# Sequence edits in a nanobody against an SRA1/Sec31 domain-containing protein

The target was an SRA1/Sec31 domain-containing protein from fabids.

Target sequence: MSHQKSVITTLTRLFNETSEALGGARANPGKKREIEDNSRKIGALFAKLNSGDISRNAADKLVQLCQALDNGDFGTALQIQVLLTTSEWDECNFWLATLKRMIKTRQNVRL

Starting nanobody sequence: QVQLVESGGGLVQAGGSLRLSCAASGFTGIIDVMHWYRQAPGKEREWVAAITADTGTPHYADSVKGRFTISRDNAKNTVYLQMNSLKPEDTAVYYCNVLIETPGYEFRRYWGQGTQVTVSS

Modelled complex:
């Protein structure tokens, strides 16, 4: 499986788990708006991954971030998210806040 | 209007120390991450350090690890950079940068005007 496909798989799981934490199909209007915004922002990232329109540095950090998520290491995932703000901002800013929000929401959910 | 005011730059001998500060004001929202960048003459601006406002978790570029310490005072919306063991290659204009999360769930990035640090041999 390519590194880009593993990123999409992990972030899709993160989105789904976050959406359920927000109420899923039964979310109130404010939570529904948050779910829709998460979907739009992460969808934009997926479009760039699928078209190959992403730098090697950003892709490498996303792989590392997703490996941390897969291991339940939300602290490391958040640290890597901060590093994306340092040198990959121009490429990544559209979805960076949403990525942080989803990781923090997931971190606070017991499974 | 968002204002970032850097201070603490100056001329120092190699091996010396300086402490930079940057105070943010005039913004709406919550400061998320505060950064320091620097730009030497004829070079591209490079990232130096970052600190998260909520947890105070610091991050450093490899070139400054062990010599620089970033910290913040959330009550004053101020970030600091303690620079020790300064080298001539640290000579640059140092820029403060903040990420602010707006009520609309967007990041806005703001830059200061910079403060000159000059390290003589």
């Amino acid at each position: 499986m390519s590194h880009q496909k593993s990123v999409i798989t992990t972030l899709t799981r993160l989105f789904n788990e976050t959406s359920e934490a927000l109420g899923g199909a039964r979310a109130n209007p404010g939570k529904k708006r948050e779910i829709e915004d998460n979907s739009r922002k992460i969808g934009a990232l997926f479009a760039k991954l699928n078209s190959g329109d992403i730098s090697r540095n950003a892709a490498d950090k996303l792989v590392q971030l997703c490996q941390a998520l897969d291991n339940g290491d939300f602290g490391t995932a958040l640290q890597i998210q901060v590093l994306l703000t340092t040198s990959e901002w121009d490429e990544c800013n559209f979805w960076l806040a949403t990525l942080k929000r989803m990781i923090k929401t997931r971190q606070n959910v017991r499974l | 209007q968002v204002q970032l005011v850097e201070s603490g730059g100056g001329l120092v001998q190699a091996g010396g120390s300086l402490r930079l500060s940057c105070a943010a004001s005039g913004f709406t929202g919550i400061i998320d991450v505060m950064h320091w960048y620097r730009q030497a003459p004829g070079k591209e601006r490079e990232w130096v350090a970052a600190i998260t406002a909520d947890t105070g978790t610091p991050h450093y570029a490899d070139s400054v690890k062990g010599r620089f310490t970033i910290s913040r005072d959330n009550a004053k919306n101020t970030v600091y950079l303690q620079m020790n063991s300064l080298k001539p290659e640290d000579t640059a204009v140092y820029y403060c940068n903040v990420l602010i999360e707006t009520p609309g769930y967007e990041f806005r990035r703001y830059w200061g005007q910079g403060t000159q640090v000059t390290v003589s041999s």

Residues are numbered sequentially along each chain shown. The structures and the changes in binding both came from computer prediction; nothing was measured in a laboratory.

1. D32T was predicted to make binding much weaker than in the baseline, the starting nanobody. Asp32, in CDR1, had packed against the target's Lys100 and formed a salt bridge with it. No reliable placement was obtained for Thr32, so its contacts cannot be described. The likely reason for the loss is charge: threonine is neutral and cannot pair with a lysine as aspartate does. The baseline was unchanged.

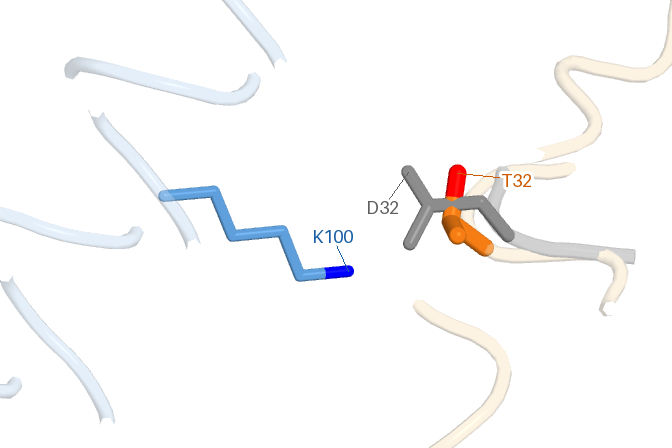
Close-up of D32T, with the old side chain in gray, the new one in orange and the target's Lys100 in blue. The close-ups each come from a single predicted structure, whose polar contacts are dashed; the discussion ignores those that don't recur across predictions.

2. Mutant: R109F; predicted classification: strongly affinity-reducing. Arg109, in CDR3, had hydrogen-bonded through its side chain to the backbone of the target's Thr85 and packed on the target's Trp89. The mutant's interface could not be modelled reliably, so the fate of these contacts is unknown. Phenylalanine is aromatic but has neither arginine's positive charge nor its hydrogen-bonding ability, which may account for the loss. Arg109 was kept.

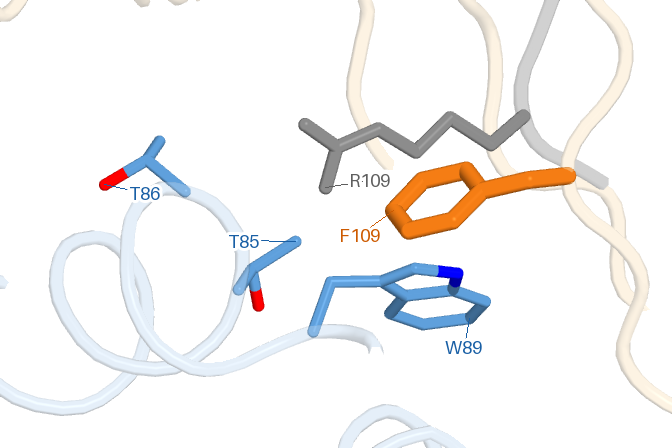
Close-up of R109F with the target's Thr85, Thr86 and Trp89.

3. The predicted outcome of R109Y was a loss of binding to the target. Tyr109 hydrogen-bonded to the target's Gln81 and Thr85 and packed on its Trp89, Leu96 and Ala97, more contacts than Arg109 had made. The binder's pose shifted, however. Asp54 gave up its salt bridge with the target's Lys104 while Asp32 gained one, and His35 no longer packed on the target's Thr86. Tyrosine can hydrogen-bond but lacks arginine's positive charge, a plausible reason for the loss. The baseline again stood.

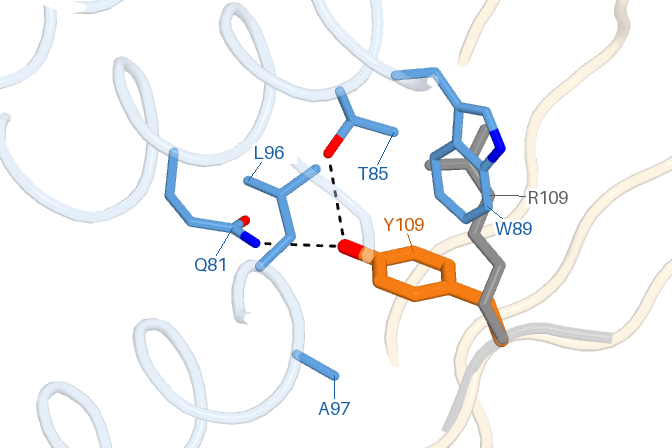
Close-up of R109Y, the old binder laid onto the new pose, with the target's Gln81, Thr85, Trp89, Leu96 and Ala97.

4. A50L with F107Y vs. the baseline: predicted much stronger. In CDR2, Ala50 had only grazed the target's Val82, whereas Leu50 packed on it. In CDR3, Tyr107 kept the packing of Phe107 on the target's Trp89, Leu96 and Ala97. Elsewhere, Asp54 gained a salt bridge with the target's Lys100, while Arg109 lost its hydrogen bond to the backbone of Thr85. The larger hydrophobic side chain at position 50 probably suited Val82, but the two edits were not separated. Both entered the new baseline.

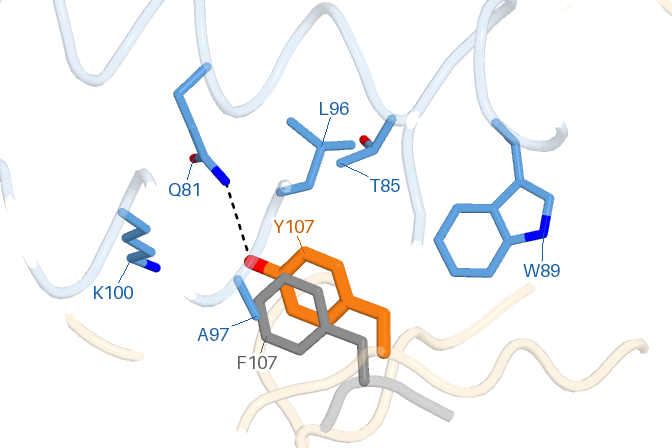
Close-up of F107Y with the target's Gln81, Thr85, Trp89, Leu96, Ala97 and Lys100.

5. T52V was predicted to make binding no different. Thr52, in CDR2, had lain at the edge of the target's Val82; Val52 packed on it. At the same time, Trp47 stopped packing on the target's Leu83, and Asp54 lost its salt bridge with Lys100. The added hydrophobic contact may have been offset by these losses. The edit was not carried forward.

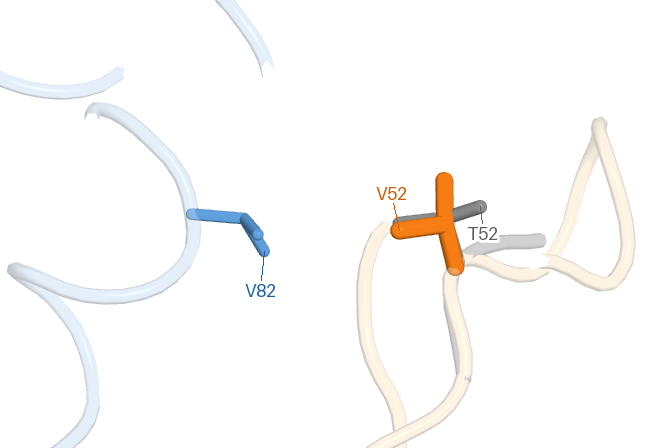
Close-up of T52V with the target's Val82.

6. Mutant: V33T with G104S; predicted classification: affinity-enhancing. In CDR1, Val33 had packed on the target's Val82, which Thr33 only grazed. In CDR3, residue 104 kept its backbone hydrogen bond to the target's Lys41 after the change to serine. Glu101 gained a salt bridge with the target's Arg101, but His35 lost its contacts with Thr85 and Tyr37 its hydrogen bond to the backbone of Thr86. These mixed changes do not clearly explain the gain, nor show which edit supplied it. Both joined the baseline.

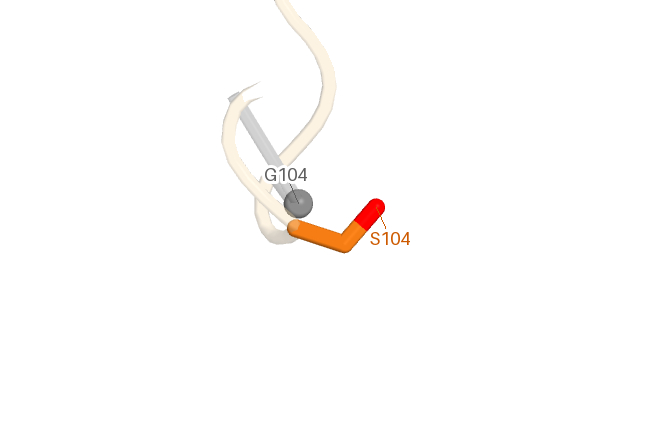
Close-up of G104S, with no target residue close enough to be drawn.

7. The predicted outcome of R109I was a large loss of binding to the target. Ile109 still packed on the target's Trp89, as Arg109 had in this baseline. Around it, Glu101 lost its salt bridge with the target's Arg101, Tyr105 its packing on Asp37 and Trp47 its packing on Leu83. Tyr37 regained its hydrogen bond to the backbone of Thr86. Like phenylalanine and tyrosine before it, isoleucine lacks arginine's positive charge, which may be what this position needs. Arg109 stayed.

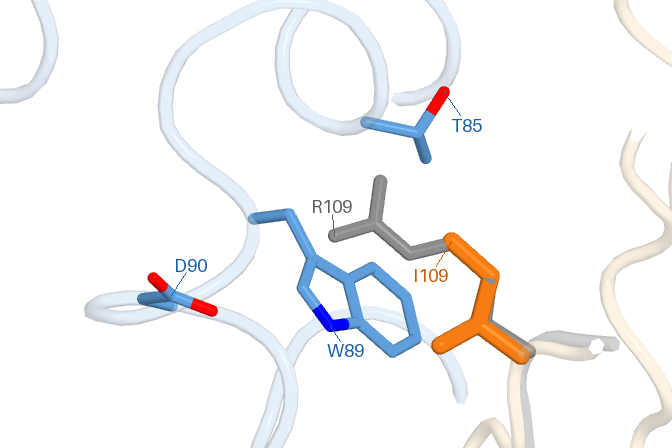
Close-up of R109I with the target's Thr85, Trp89 and Asp90.

8. T33Y vs. the baseline: predicted much weaker. Where Thr33 had made only slight contact with the target's Val82, Tyr33 hydrogen-bonded to the target's Gln81 and Lys100 and packed on Val82 and Thr85. Yet Asp32 lost its salt bridge with Lys100, Trp47 its packing on Leu83 and His59 its packing on Gln79. The bulk of tyrosine may have disturbed these neighbouring contacts, at a cost greater than its own new ones repaid. Thr33 remained in the baseline.

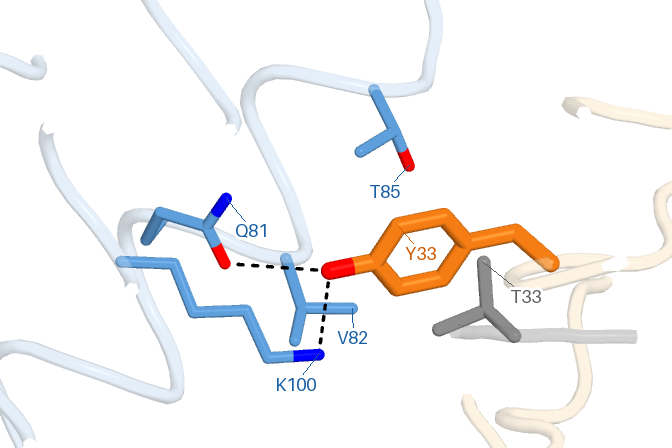
Close-up of T33Y with the target's Gln81, Val82, Thr85 and Lys100.

9. E106D with Y107Q was predicted to make binding much weaker. Both residues are in CDR3. Asp106 formed a salt bridge with the target's Lys41, on which Glu106 had only packed. Tyr107 had hydrogen-bonded to the target's Gln81 and packed on Thr85, Trp89, Leu96 and Ala97; Gln107 kept only the packing on Trp89 and Ala97. Loss of the aromatic ring at position 107 is a plausible cause, although the paired edits leave this unproven. Neither was retained.

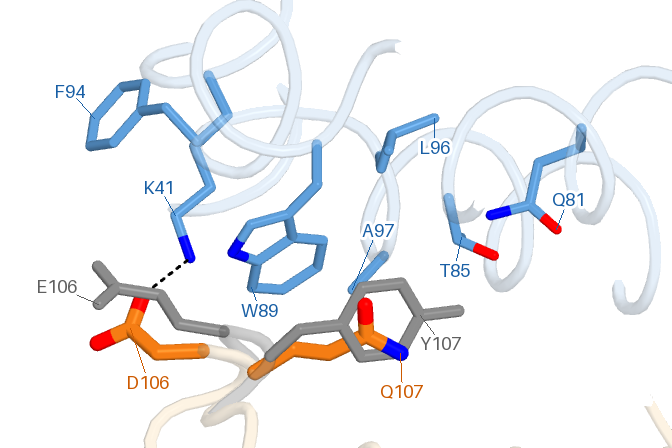
Close-up of Y107Q and E106D with the target's Lys41, Gln81, Thr85, Trp89, Phe94, Leu96 and Ala97.

10. Mutant: Y105F with R109Y; predicted classification: strongly affinity-reducing. In CDR3, Phe105 kept the backbone hydrogen bond to the target's Lys41 and the packing on Arg101, but lost contact with Asp37. Tyr109 packed on the target's Trp89 and hydrogen-bonded to the backbone of Thr85. Glu101 lost its salt bridge with the target's Arg101. Removal of the positive charge at position 109 may again have contributed, but the share of each edit is unknown. The baseline was unchanged.

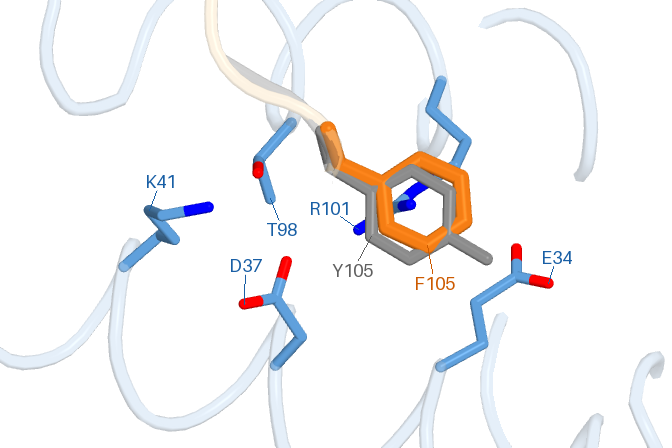
Close-up of Y105F with the target's Glu34, Asp37, Lys41, Thr98 and Arg101.

11. The predicted outcome of H59Y with E106I was no real change in binding to the target. In CDR2, His59 had packed on the target's Gln79; Tyr59 also reached Val82 and Leu83. In CDR3, residue 106 exchanged packing on the target's Lys41 for packing on Phe94. Tyr37 regained contact with Thr86, whereas Glu101 lost its salt bridge with Arg101 and Leu99 its packing on Trp89. Gains and losses may have balanced. Neither edit was adopted.

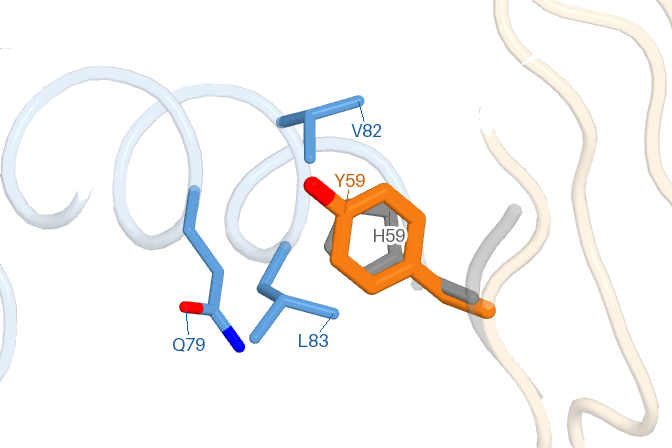
Close-up of H59Y with the target's Gln79, Val82 and Leu83.

12. Y105S vs. the baseline: predicted stronger. Tyr105 had packed on the target's Asp37 and Arg101; Ser105 instead hydrogen-bonded to Arg101. The backbone hydrogen bond from position 105 to the target's Lys41 was kept. Tyr107 gained a backbone-to-backbone hydrogen bond with the target's Asn93, though Glu101 lost its salt bridge with Arg101. A small polar side chain probably suits this charged part of the target better than a large aromatic one. Ser105 entered the baseline.

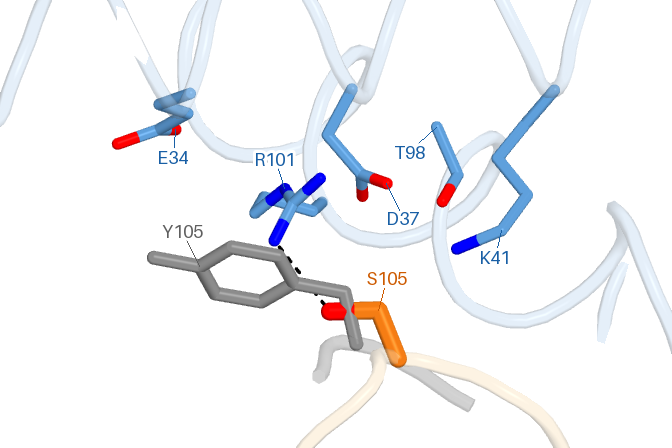
Close-up of Y105S with the target's Glu34, Asp37, Lys41, Thr98 and Arg101.

13. Y107I was predicted to make binding much weaker. Tyr107 had hydrogen-bonded to the target's Gln81, paired with Asn93 backbone to backbone, and packed on Asn93, Leu96 and Ala97. Ile107 packed only on the target's Trp89 and Ala97. Ser105 also lost its backbone hydrogen bond to Lys41, and Glu106 its packing on Lys41 and Phe94. Isoleucine is hydrophobic but has neither an aromatic ring nor a hydroxyl group, which may explain the loss. Tyr107 was retained.

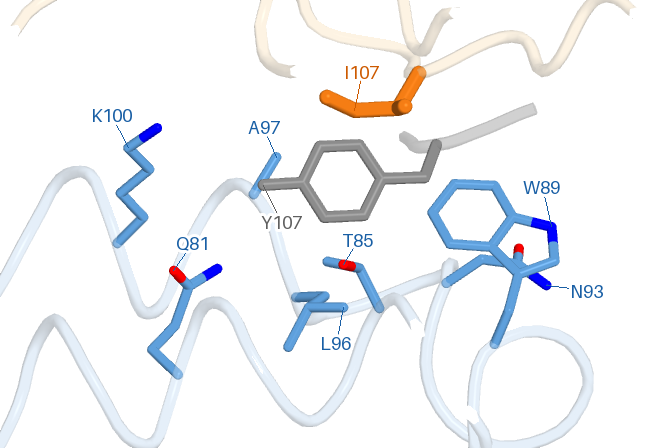
Close-up of Y107I with the target's Gln81, Thr85, Trp89, Asn93, Leu96, Ala97 and Lys100.

14. Mutant: D32Q with L50I; predicted classification: strongly affinity-reducing. Gln32 replaced the salt bridge between Asp32 and the target's Lys100 with a hydrogen bond. Ile50 still packed on the target's Val82, as Leu50 had. In CDR3, Glu106 lost its packing on Lys41 and Tyr107 its packing on Asn93. Loss of the negative charge at position 32 is the likelier cause, in keeping with D32T, but L50I was not tested alone. The baseline stood.

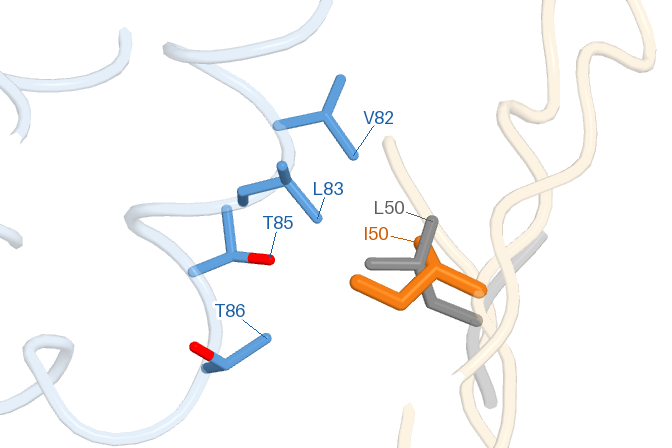
Close-up of L50I with the target's Val82, Leu83, Thr85 and Thr86.

15. The predicted outcome of L50G with D54K was a large loss of binding to the target. Both positions are in CDR2. Leu50 had packed on the target's Val82, and Asp54 had formed salt bridges with Lys100 and Lys104. The mutant's placement was too uncertain for new contacts to be read. Lysine at position 54 would be expected to repel the two target lysines, though removal of the leucine side chain may also have mattered. Neither edit was kept.

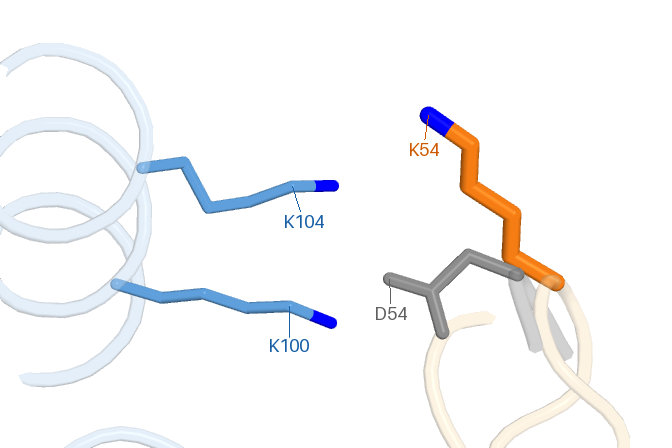
Close-up of D54K, the variant laid onto the earlier design's pose, with the target's Lys100 and Lys104.

16. T33R with S104G vs. the baseline: predicted much weaker. Arg33 hydrogen-bonded to the target's Gln81 and Thr85 and packed on Val82 and Thr85, where Thr33 had made only slight contact. It also brought a positive charge close to the target's Lys100, a probable source of repulsion. Gly104 kept the backbone hydrogen bond to Lys41, but Tyr107 lost its contacts with Asn93. The effects of the two edits cannot be separated. The baseline was unchanged.

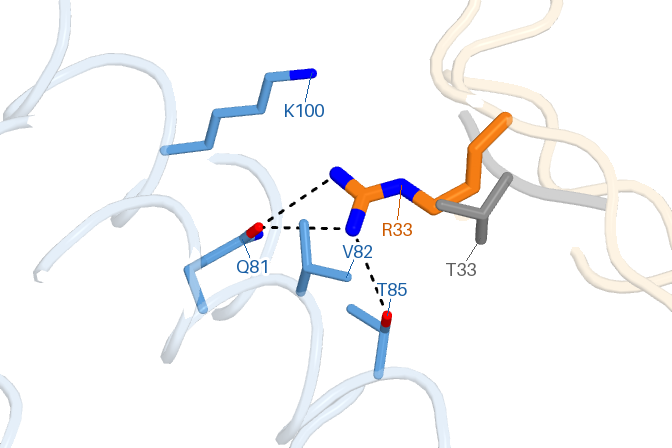
Close-up of T33R with the target's Gln81, Val82, Thr85 and Lys100.

17. T33F with S104G was predicted to make binding much weaker. Phe33 packed on the target's Val82 and Thr85, and Gly104 again kept the backbone hydrogen bond to Lys41. Tyr107, however, lost its hydrogen bond to Gln81, and Glu106 its packing on Lys41. A large side chain at position 33 may disturb the rest of the interface, as T33Y also suggested, although S104G could have contributed here. Neither edit was carried forward.

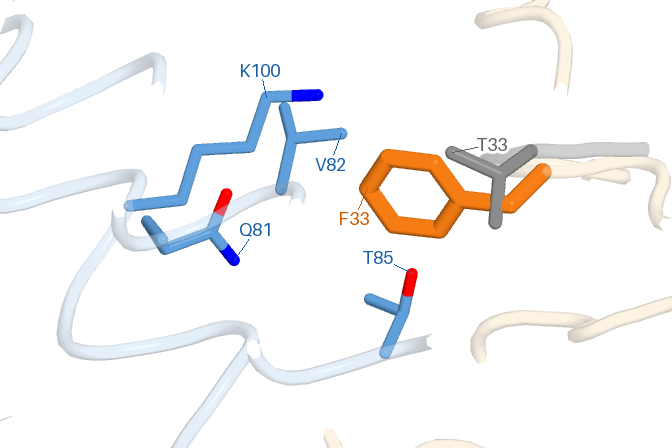
Close-up of T33F with the target's Gln81, Val82, Thr85 and Lys100.

18. Mutant: L99N with Y107F; predicted classification: strongly affinity-reducing. Both edits are in CDR3. Asn99 packed on the target's Trp89 instead of Thr85. Phe107 packed on Trp89, Leu96 and Ala97 but lost the hydrogen bond to Gln81 and both contacts with Asn93. Asp54 lost its salt bridge with Lys100, and Arg109 its hydrogen bond to the backbone of Thr85. The missing tyrosine hydroxyl may have contributed, but L99N prevents a firm assignment. The baseline stood.

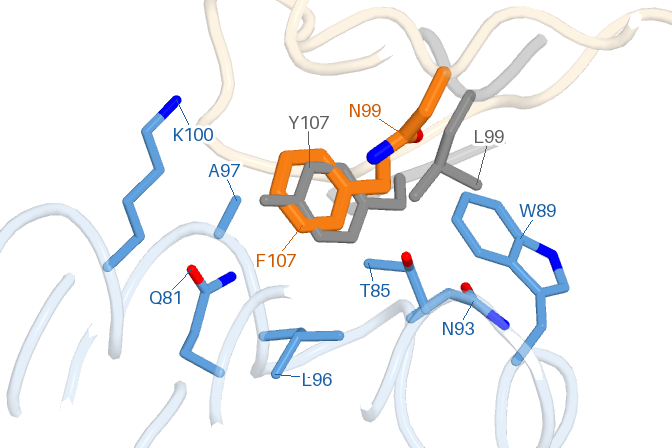
Close-up of Y107F and L99N with the target's Gln81, Thr85, Trp89, Asn93, Leu96, Ala97 and Lys100.

19. The predicted outcome of T33V with L50A was a large loss of binding to the target. Ala50 only grazed the target's Val82, on which Leu50 had packed, and Val33 touched the same residue just as lightly. Tyr107 lost both its backbone pairing with Asn93 and its packing there, while His35 exchanged packing on Thr85 for a hydrogen bond. The smaller hydrophobic side chain at position 50 is a plausible cause, but T33V was not isolated. Neither edit was retained.

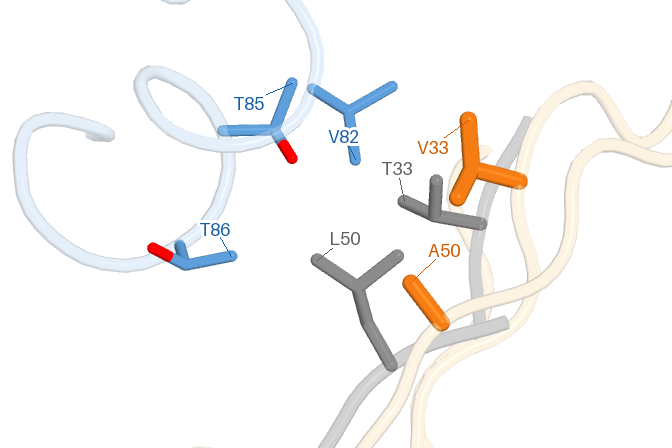
Close-up of L50A and T33V with the target's Val82, Thr85 and Thr86.

The best design overall was therefore the mutant from paragraph 12, carrying V33T, A50L, G104S, Y105S and F107Y. Its binding was predicted to be much stronger than that of the starting nanobody.

Final nanobody sequence: QVQLVESGGGLVQAGGSLRLSCAASGFTGIIDTMHWYRQAPGKEREWVALITADTGTPHYADSVKGRFTISRDNAKNTVYLQMNSLKPEDTAVYYCNVLIETPSSEYRRYWGQGTQVTVSS

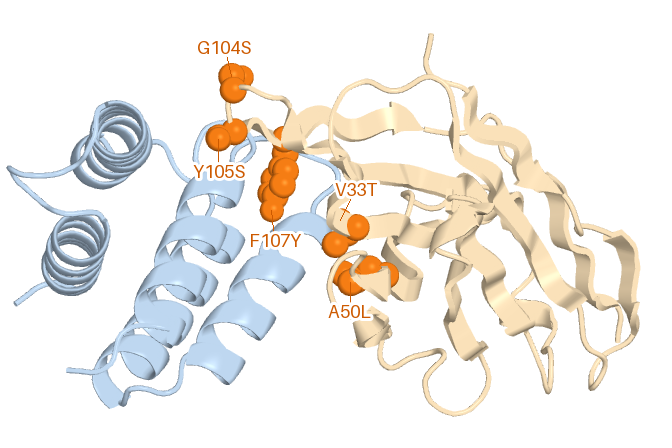
The whole final complex, with the target in pale blue, the binder in pale orange and the side chains that differ from the start as orange spheres.

For this target, the predictions favor a binder that matches a lysine-rich helical surface with negative charge and places an aromatic residue beside it. Asp32 faces the target's Lys100, and neither neutral replacement was tolerated, although D32Q was tested only with L50I. Asp54 faces Lys100 and Lys104, where a positive side chain is best avoided. Arg109 appears to need its positive charge: phenylalanine, tyrosine and isoleucine each lowered predicted binding when tested alone. In the final model it forms a salt bridge with the target's Asp90.

Position 107 favors tyrosine, which combines packing on Leu96 and Ala97 with a hydrogen bond to Gln81. Isoleucine alone was much worse; glutamine and phenylalanine also failed, but in pairs. Position 105 favors a small polar serine near the target's Arg101. At position 50, leucine packs well on Val82, though every test there was paired. Position 33 is best kept small, since tyrosine alone was costly and phenylalanine and arginine fared no better in pairs. The change T52V and the pair H59Y with E106I made little difference, so those positions seem more permissive to these particular edits. Above all, extra contacts at one residue did not ensure stronger predicted binding when contacts elsewhere were lost.